# Swaps in a minibinder against a Sphingobacteriaceae thioesterase

The target was a thioesterase from Sphingobacteriaceae.

Target sequence: MEYIKKYTAKEEHINLQGNIDGLYVPYYLADCRQSFIHDVLKFDIEEEARNGIGMVLSKYNIDIFRTLKGGSKFSVSCTVSIDRNTPTLLYFKQAVTLRGKLTTRGLFSWTCRPTNGGRSFLPPSLSKQLDRLY

Starting binder: GDATVTFTLRVPRARRKELSAAFWEIAASTAGGALRSVEVEFDLSDDSGDPDVLVEATFRATQAERYAPEIAERLERRFGSPVRLRR

Computed backbone of the complex, before any changes:
Amino acid sequence: MEYIKKYTAKEEHINLQGNIDGLYVPYYLADCRQSFIHDVLKFDIEEEARNGIGMVLSKYNIDIFRTLKGGSKFSVSCTVSIDRNTPTLLYFKQAVTLRGKLTTRGLFSWTCRPTNGGRSFLPPSLSKQLDRLY
Amino acid sequence: GDATVTFTLRVPRARRKELSAAFWEIAASTAGGALRSVEVEFDLSDDSGDPDVLVEATFRATQAERYAPEIAERLERRFGSPVRLRR
Repeated sequence: MEYIKKYTAKEEHINLQGNIDGLYVPYYLADCRQSFIHDVLKFDIEEEARNGIGMVLSKYNIDIFRTLKGGSKFSVSCTVSIDRNTPTLLYFKQAVTLRGKLTTRGLFSWTCRPTNGGRSFLPPSLSKQLDRLY
Repeated sequence: GDATVTFTLRVPRARRKELSAAFWEIAASTAGGALRSVEVEFDLSDDSGDPDVLVEATFRATQAERYAPEIAERLERRFGSPVRLRR
């Protein structure tokens, strides 16, 4: 099931041409992704870091197909998957959609590591939630 | 068309999150509407936990070739590390 949040562009995110400033596209992607991690995966990034489990960004890709206009209502989606060959690597796939058209696509690769050093691992709490979603 | 420019630099492990955000900010503010794609990748081979160890970061930006020198200069100023540029 695809997780979706709806947004209206904030005034401070709109450039002089009336479009969303490109600087703020990752803001909406991140806001949606953070809500997904917290609400769906039941993973509190800050609390887990205090418990010695750090989420580490490995890679991201953002493709921009269309500019978003100010005042537009758009949707941001988020899904998660595990790399088939490296089951400690998580992929968050995200899309920004306006009136049924894809405007931005994001792929964010994350892994967990002990904050004091050690190899990447998949916390059992995340593994349990990922099993539930499949 | 869709030329891709690659930037690499070495930064302390502790600054990876900051660098990731900074690259987007610099690329988007420099290239503006020309920017079509951004990719960032970090070398995660080090697992020591040492925040001061230098790691390599690779950035790719599509449709940013004419802006590449300015993007590289801004990255160098922000992080104090030489940026290697490839087309």

None of these binders was made or tested, so all structures and binding effects are computed predictions.

## Alanine 14 to glycine and glutamate 39 to serine

The first mutant changed alanine 14 to glycine and glutamate 39 to serine, and predicted affinity rose. Binder position 14, in a loop, had no steady target contact either way. On the binder's second strand, Glu39 had formed a salt bridge with target Lys59, whereas Ser39 packed against target Asn61 and hydrogen-bonded to it. A short hydroxyl side chain suits a nearby amide, but neither swap was tried alone, so neither could claim the gain. This mutant became the working design.

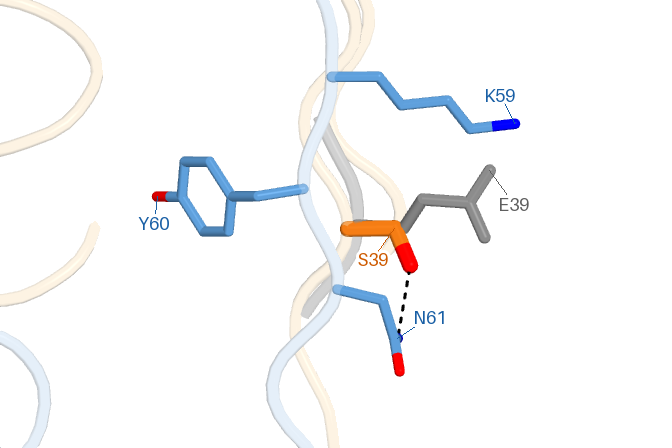
Glutamate 39 to serine, with the old side chain gray, the new one orange, and target Lys59, Tyr60 and Asn61 blue. Each close-up shows one of several predicted models, with close polar atoms joined by dashes; a bond that most other predictions lack is treated as absent in the text.

## Phenylalanine 42 to isoleucine

Changing phenylalanine 42 to isoleucine left predicted affinity about the same. Isoleucine lost the ring's packing against target Leu57 and Ser58 but kept the backbone hydrogen bond to Ser58, suggesting that this strand position contributed mainly through its backbone. Phe42 stayed.

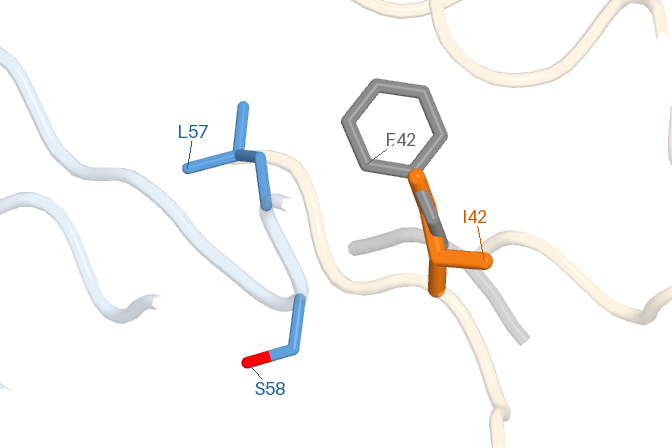
Phenylalanine 42 to isoleucine, beside target Leu57 and Ser58.

## Valine 40 to tyrosine

The swap of valine 40 to tyrosine was predicted to weaken binding greatly. Both strand residues packed against target Tyr60 and shared a backbone hydrogen bond with it. However, binder Ser20 and Trp24 lost their hydrogen bonds to Tyr60, so the added ring may have crowded its surroundings. Valine was kept.

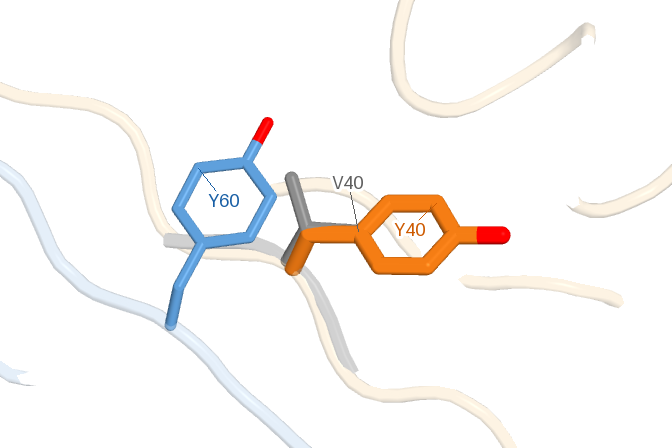
Valine 40 to tyrosine, with target Tyr60.

## Leucine 35 to tyrosine

With leucine 35 to tyrosine, the mutant ranked lower and was dropped. Leu35, in a binder loop, had only grazed target Ile64, while tyrosine packed against it. Elsewhere, binder Ala28 lost contact with target Gly22, and binder Arg13 came near the like-charged target Arg113. These changes may have outweighed the extra packing.

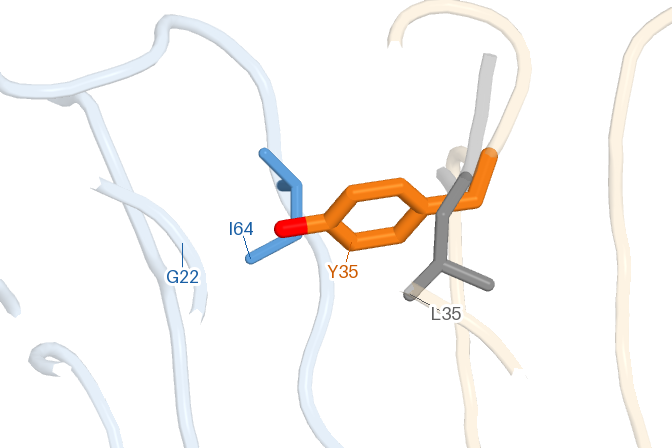
Leucine 35 to tyrosine, near target Gly22 and Ile64.

## Leucine 44 to valine

Leucine 44 to valine made no appreciable difference to predicted binding. The shorter loop residue no longer reached target Val56, but still packed against target Ser58 and kept its backbone hydrogen bond to target Arg113. The Val56 contact seemed dispensable, and the working design stayed as it was.

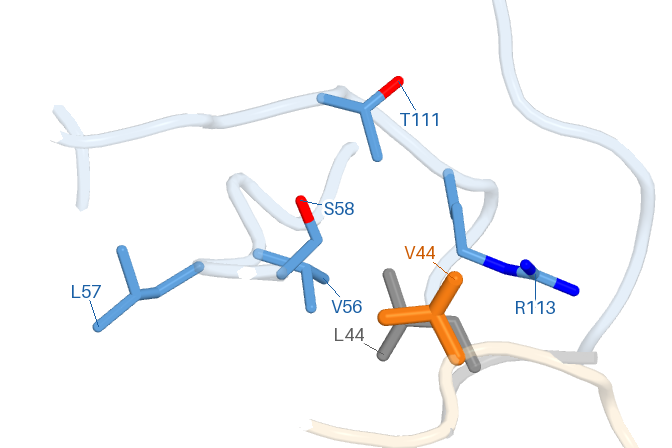
Leucine 44 to valine, among target Val56, Leu57, Ser58, Thr111 and Arg113.

## Serine 39 to arginine

Predicted affinity held steady when the mutant changed serine 39 to arginine. Arginine packed against target Asn61 without serine's hydrogen bond, and binder Ser37 lost its hydrogen bonds to target Asn61, Ile62 and Asp63. These polar contacts apparently added little, perhaps because water could replace them. Ser39 remained.

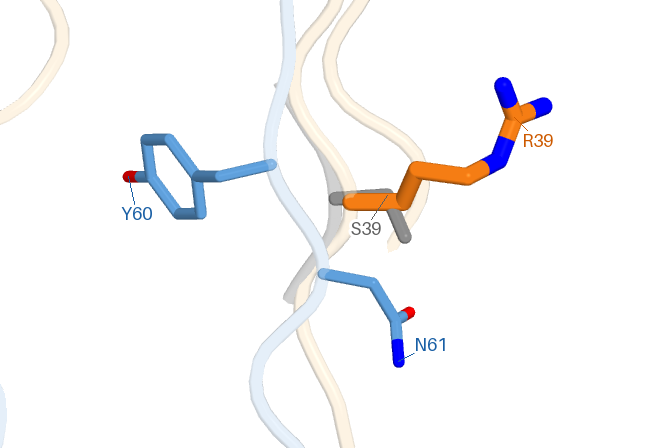
Serine 39 to arginine, beside target Tyr60 and Asn61.

## Valine 40 to threonine

The swap of valine 40 to threonine was expected to hurt binding. Threonine retained the packing and backbone hydrogen bond with target Tyr60, although binder Ser20 and Trp24 lost hydrogen bonds to that residue. Threonine has nearly valine's shape with a hydroxyl replacing a methyl, so the cost may have come from placing a polar group in a hydrophobic contact. The swap was discarded.

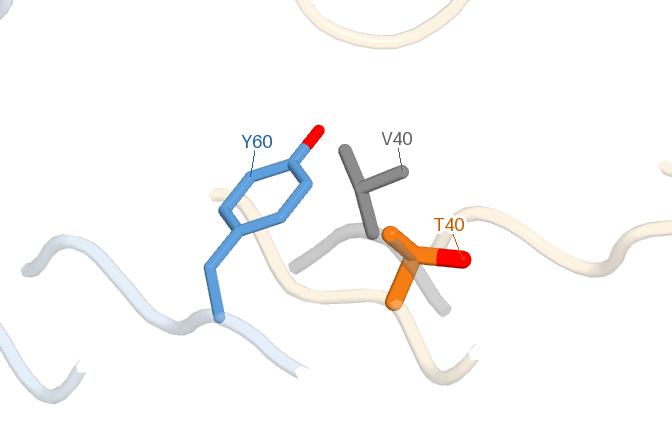
Valine 40 to threonine, with target Tyr60.

## Serine 20 to threonine

The mutant carrying serine 20 to threonine ranked lower. From the binder's first helix, Ser20 had hydrogen-bonded to target Tyr60. Threonine packed against target Leu57 and Tyr60, and the hydrogen bond now involved backbone. Its extra methyl may have fitted awkwardly, and β-branched residues generally suit helices poorly, though the contacts did not settle the cause. Serine stayed.

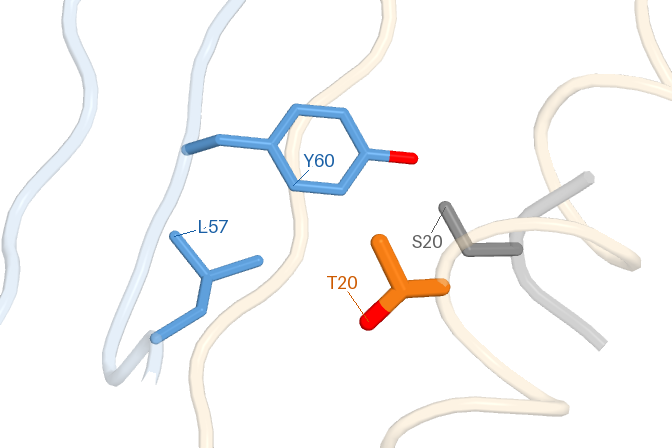
Serine 20 to threonine, near target Leu57 and Tyr60.

## Alanine 28 to tyrosine

Changing alanine 28 to tyrosine was predicted to strengthen binding. Ala28, on the first helix, had packed against target Gly22, and tyrosine extended that contact to target Leu23. Binder Trp24 also gained a hydrogen bond to the Leu23 backbone. Glycine has no side chain, which probably left room for a ring to lie against the target helix. This mutant became the working design.

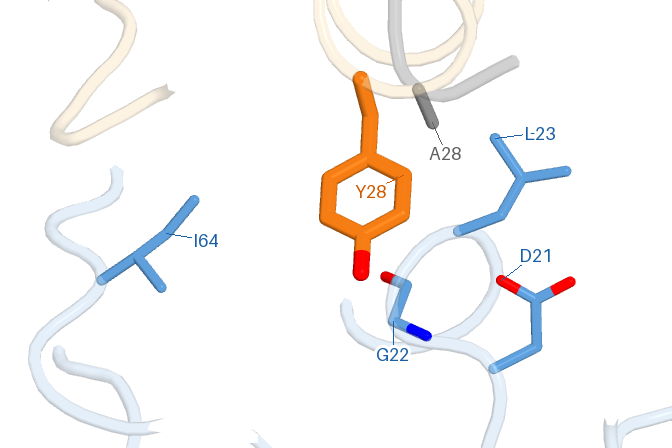
Alanine 28 to tyrosine, with target Asp21, Gly22, Leu23 and Ile64.

## Glutamate 41 to glycine

Glutamate 41 to glycine was predicted to leave binding essentially unchanged. On the second strand, Glu41 had packed against target Lys59 and formed a salt bridge with it, while glycine merely brushed target Ser58 and Lys59. Salt bridges often yield little net benefit because both charges must shed water, which may have applied here. Glutamate was retained.

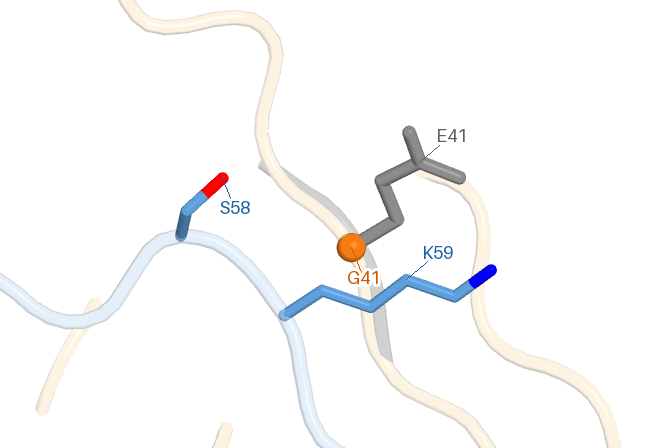
Glutamate 41 to glycine, beside target Ser58 and Lys59.

## Leucine 35 to arginine and valine 40 to phenylalanine

Combining leucine 35 to arginine with valine 40 to phenylalanine made predicted affinity fall sharply. Binder Leu35 had by now packed against target Ile64, but arginine found no steady contact. Phe40 packed against target Tyr60 and Ile62, and its backbone hydrogen bond moved from Tyr60 to Ile62 as the pose shifted. The ring may have disturbed the strand pairing, echoing tyrosine at this position, but the two effects could not be separated. Neither swap was kept.

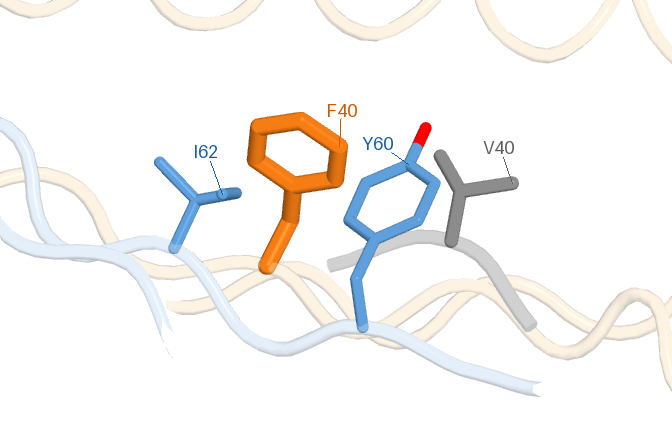
Valine 40 to phenylalanine, near target Tyr60 and Ile62, with the old binder laid onto the new pose.

## Valine 40 to isoleucine

Valine 40 to isoleucine ranked below the working design. The same kinds of contact with target Tyr60 persisted, but binder Tyr28 lost its packing against target Leu23, and binder Trp24 lost its hydrogen bond to that residue's backbone. Even one extra carbon may have nudged the binder's helix. Together with the earlier mutants, this suggested a site needing both small size and nonpolar character, and valine stayed.

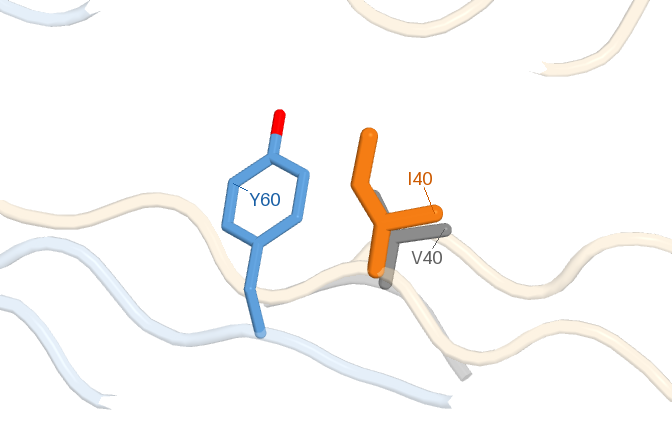
Valine 40 to isoleucine, with target Tyr60.

## Valine 38 to phenylalanine and aspartate 46 to asparagine

The pair of valine 38 to phenylalanine and aspartate 46 to asparagine was expected to hurt binding severely. On the strand, Phe38 kept valine's backbone hydrogen bonds and its packing against target Tyr60, and added packing against target Ile62. In the loop, Asp46 had formed a salt bridge with target Arg113, whereas neutral asparagine made no steady contact. Crowding, the lost charge or both could have been responsible, and both swaps were dropped.

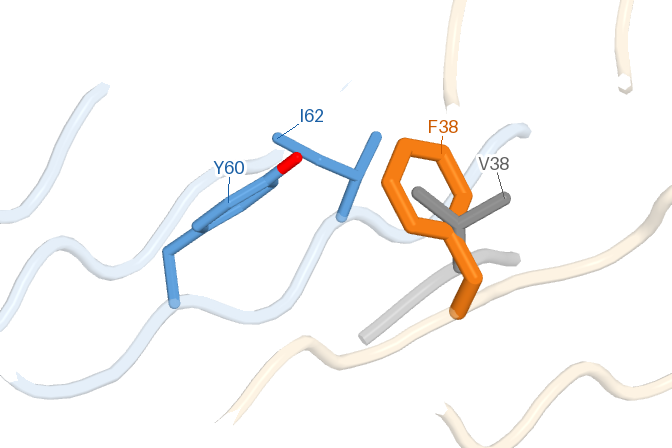
Valine 38 to phenylalanine, near target Tyr60 and Ile62.

## Glutamate 41 to lysine

The mutant with glutamate 41 to lysine ranked about level with the working design. Lysine still packed against target Lys59 but could not form the salt bridge. Tolerance of a reversed charge supported the idea that this ion pair mattered little. Glu41 stayed.

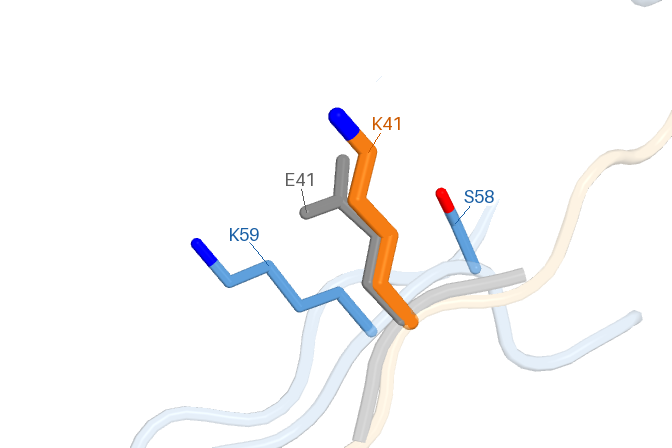
Glutamate 41 to lysine, beside target Ser58 and Lys59.

## Glutamate 25 to glutamine

Predicted affinity hardly moved with glutamate 25 to glutamine. From the first helix, both side chains packed against target Leu23, a contact that presumably used their shared carbon stem and needed no charge. The swap was not carried forward.

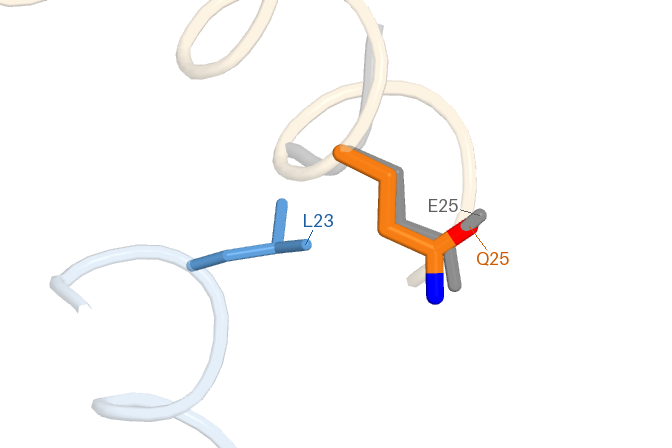
Glutamate 25 to glutamine, with target Leu23.

## Phenylalanine 59 to isoleucine

Changing the binder's phenylalanine 59 to isoleucine raised predicted affinity. Neither residue, on the third strand, made steady contact with the target. Elsewhere, binder Ser37 gained hydrogen bonds to target Asn61 and Asp63, while binder Val38 lost its backbone hydrogen bond to Asn61. Isoleucine favors strands and may have settled the binder's fold, but the contacts gave no direct explanation. This mutant became the working design.

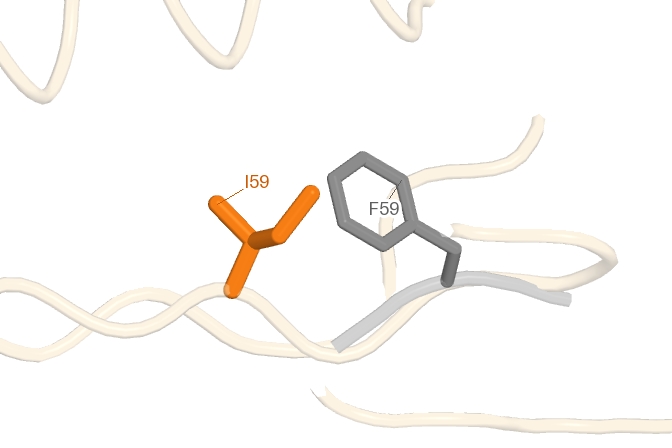
Phenylalanine 59 to isoleucine, with the old binder laid onto the new pose and no target residue close enough to draw.

## Glutamate 41 to asparagine

Glutamate 41 to asparagine was predicted neither to strengthen nor to weaken binding noticeably. Asparagine packed against target Lys59 without a salt bridge, which again appeared dispensable. The working design kept glutamate.

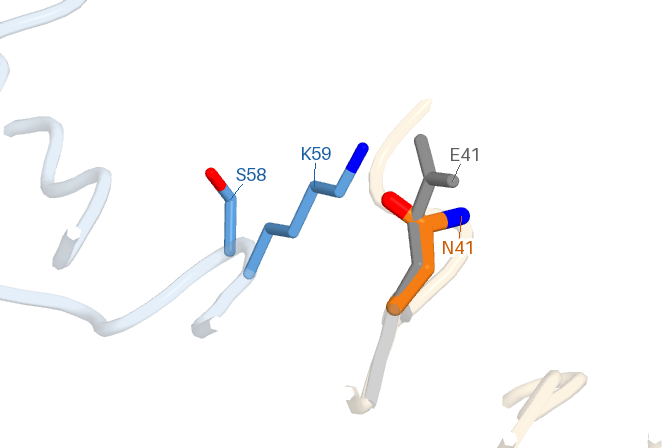
Glutamate 41 to asparagine, beside target Ser58 and Lys59.

## The final design and what the target wanted

The best design carried alanine 14 to glycine, alanine 28 to tyrosine, glutamate 39 to serine and phenylalanine 59 to isoleucine. It ranked far higher than the start, and its interface was predicted with confidence.

Final binder: GDATVTFTLRVPRGRRKELSAAFWEIAYSTAGGALRSVSVEFDLSDDSGDPDVLVEATIRATQAERYAPEIAERLERRFGSPVRLRR

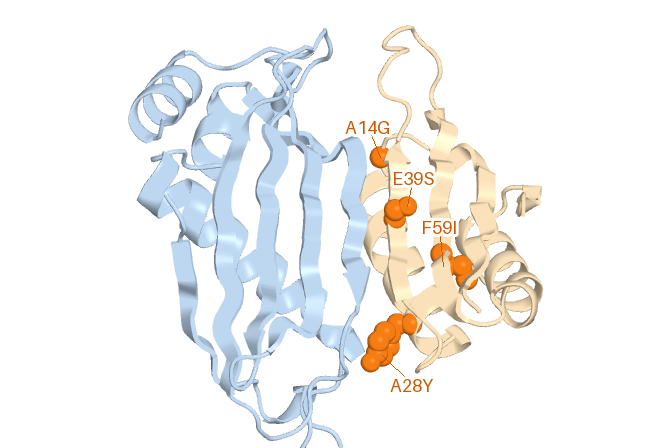
The final complex, with the target pale blue, the binder pale orange, and side chains that differ from the start as orange spheres.

The predictions favored a binder strand paired along the target's strand, with backbone hydrogen bonds from binder Arg36, Val38, Val40 and Phe42 to target Ile64, Ile62, Tyr60 and Ser58, respectively. Around target Tyr60, they favored small side chains: serine over threonine at binder position 20, and valine over every larger or more polar replacement tried at 40.

Aromatic bulk was favored on the binder's helix, where Tyr28 covered target Gly22 and Leu23. Nearby, binder Trp24 packed against target Pro26, Ile62 and Ile64, although it was never varied. Away from the interface, isoleucine was preferred to phenylalanine at binder position 59.

Binder positions 25, 39, 42 and 44 tolerated the single swaps tried, and position 41 needed no particular charge. The predictions argued against tyrosine at 35 and, less certainly because they came in paired swaps, against arginine at 35, phenylalanine at 38 and loss of the charge at 46. Above all, they argued against an aromatic ring at binder position 40.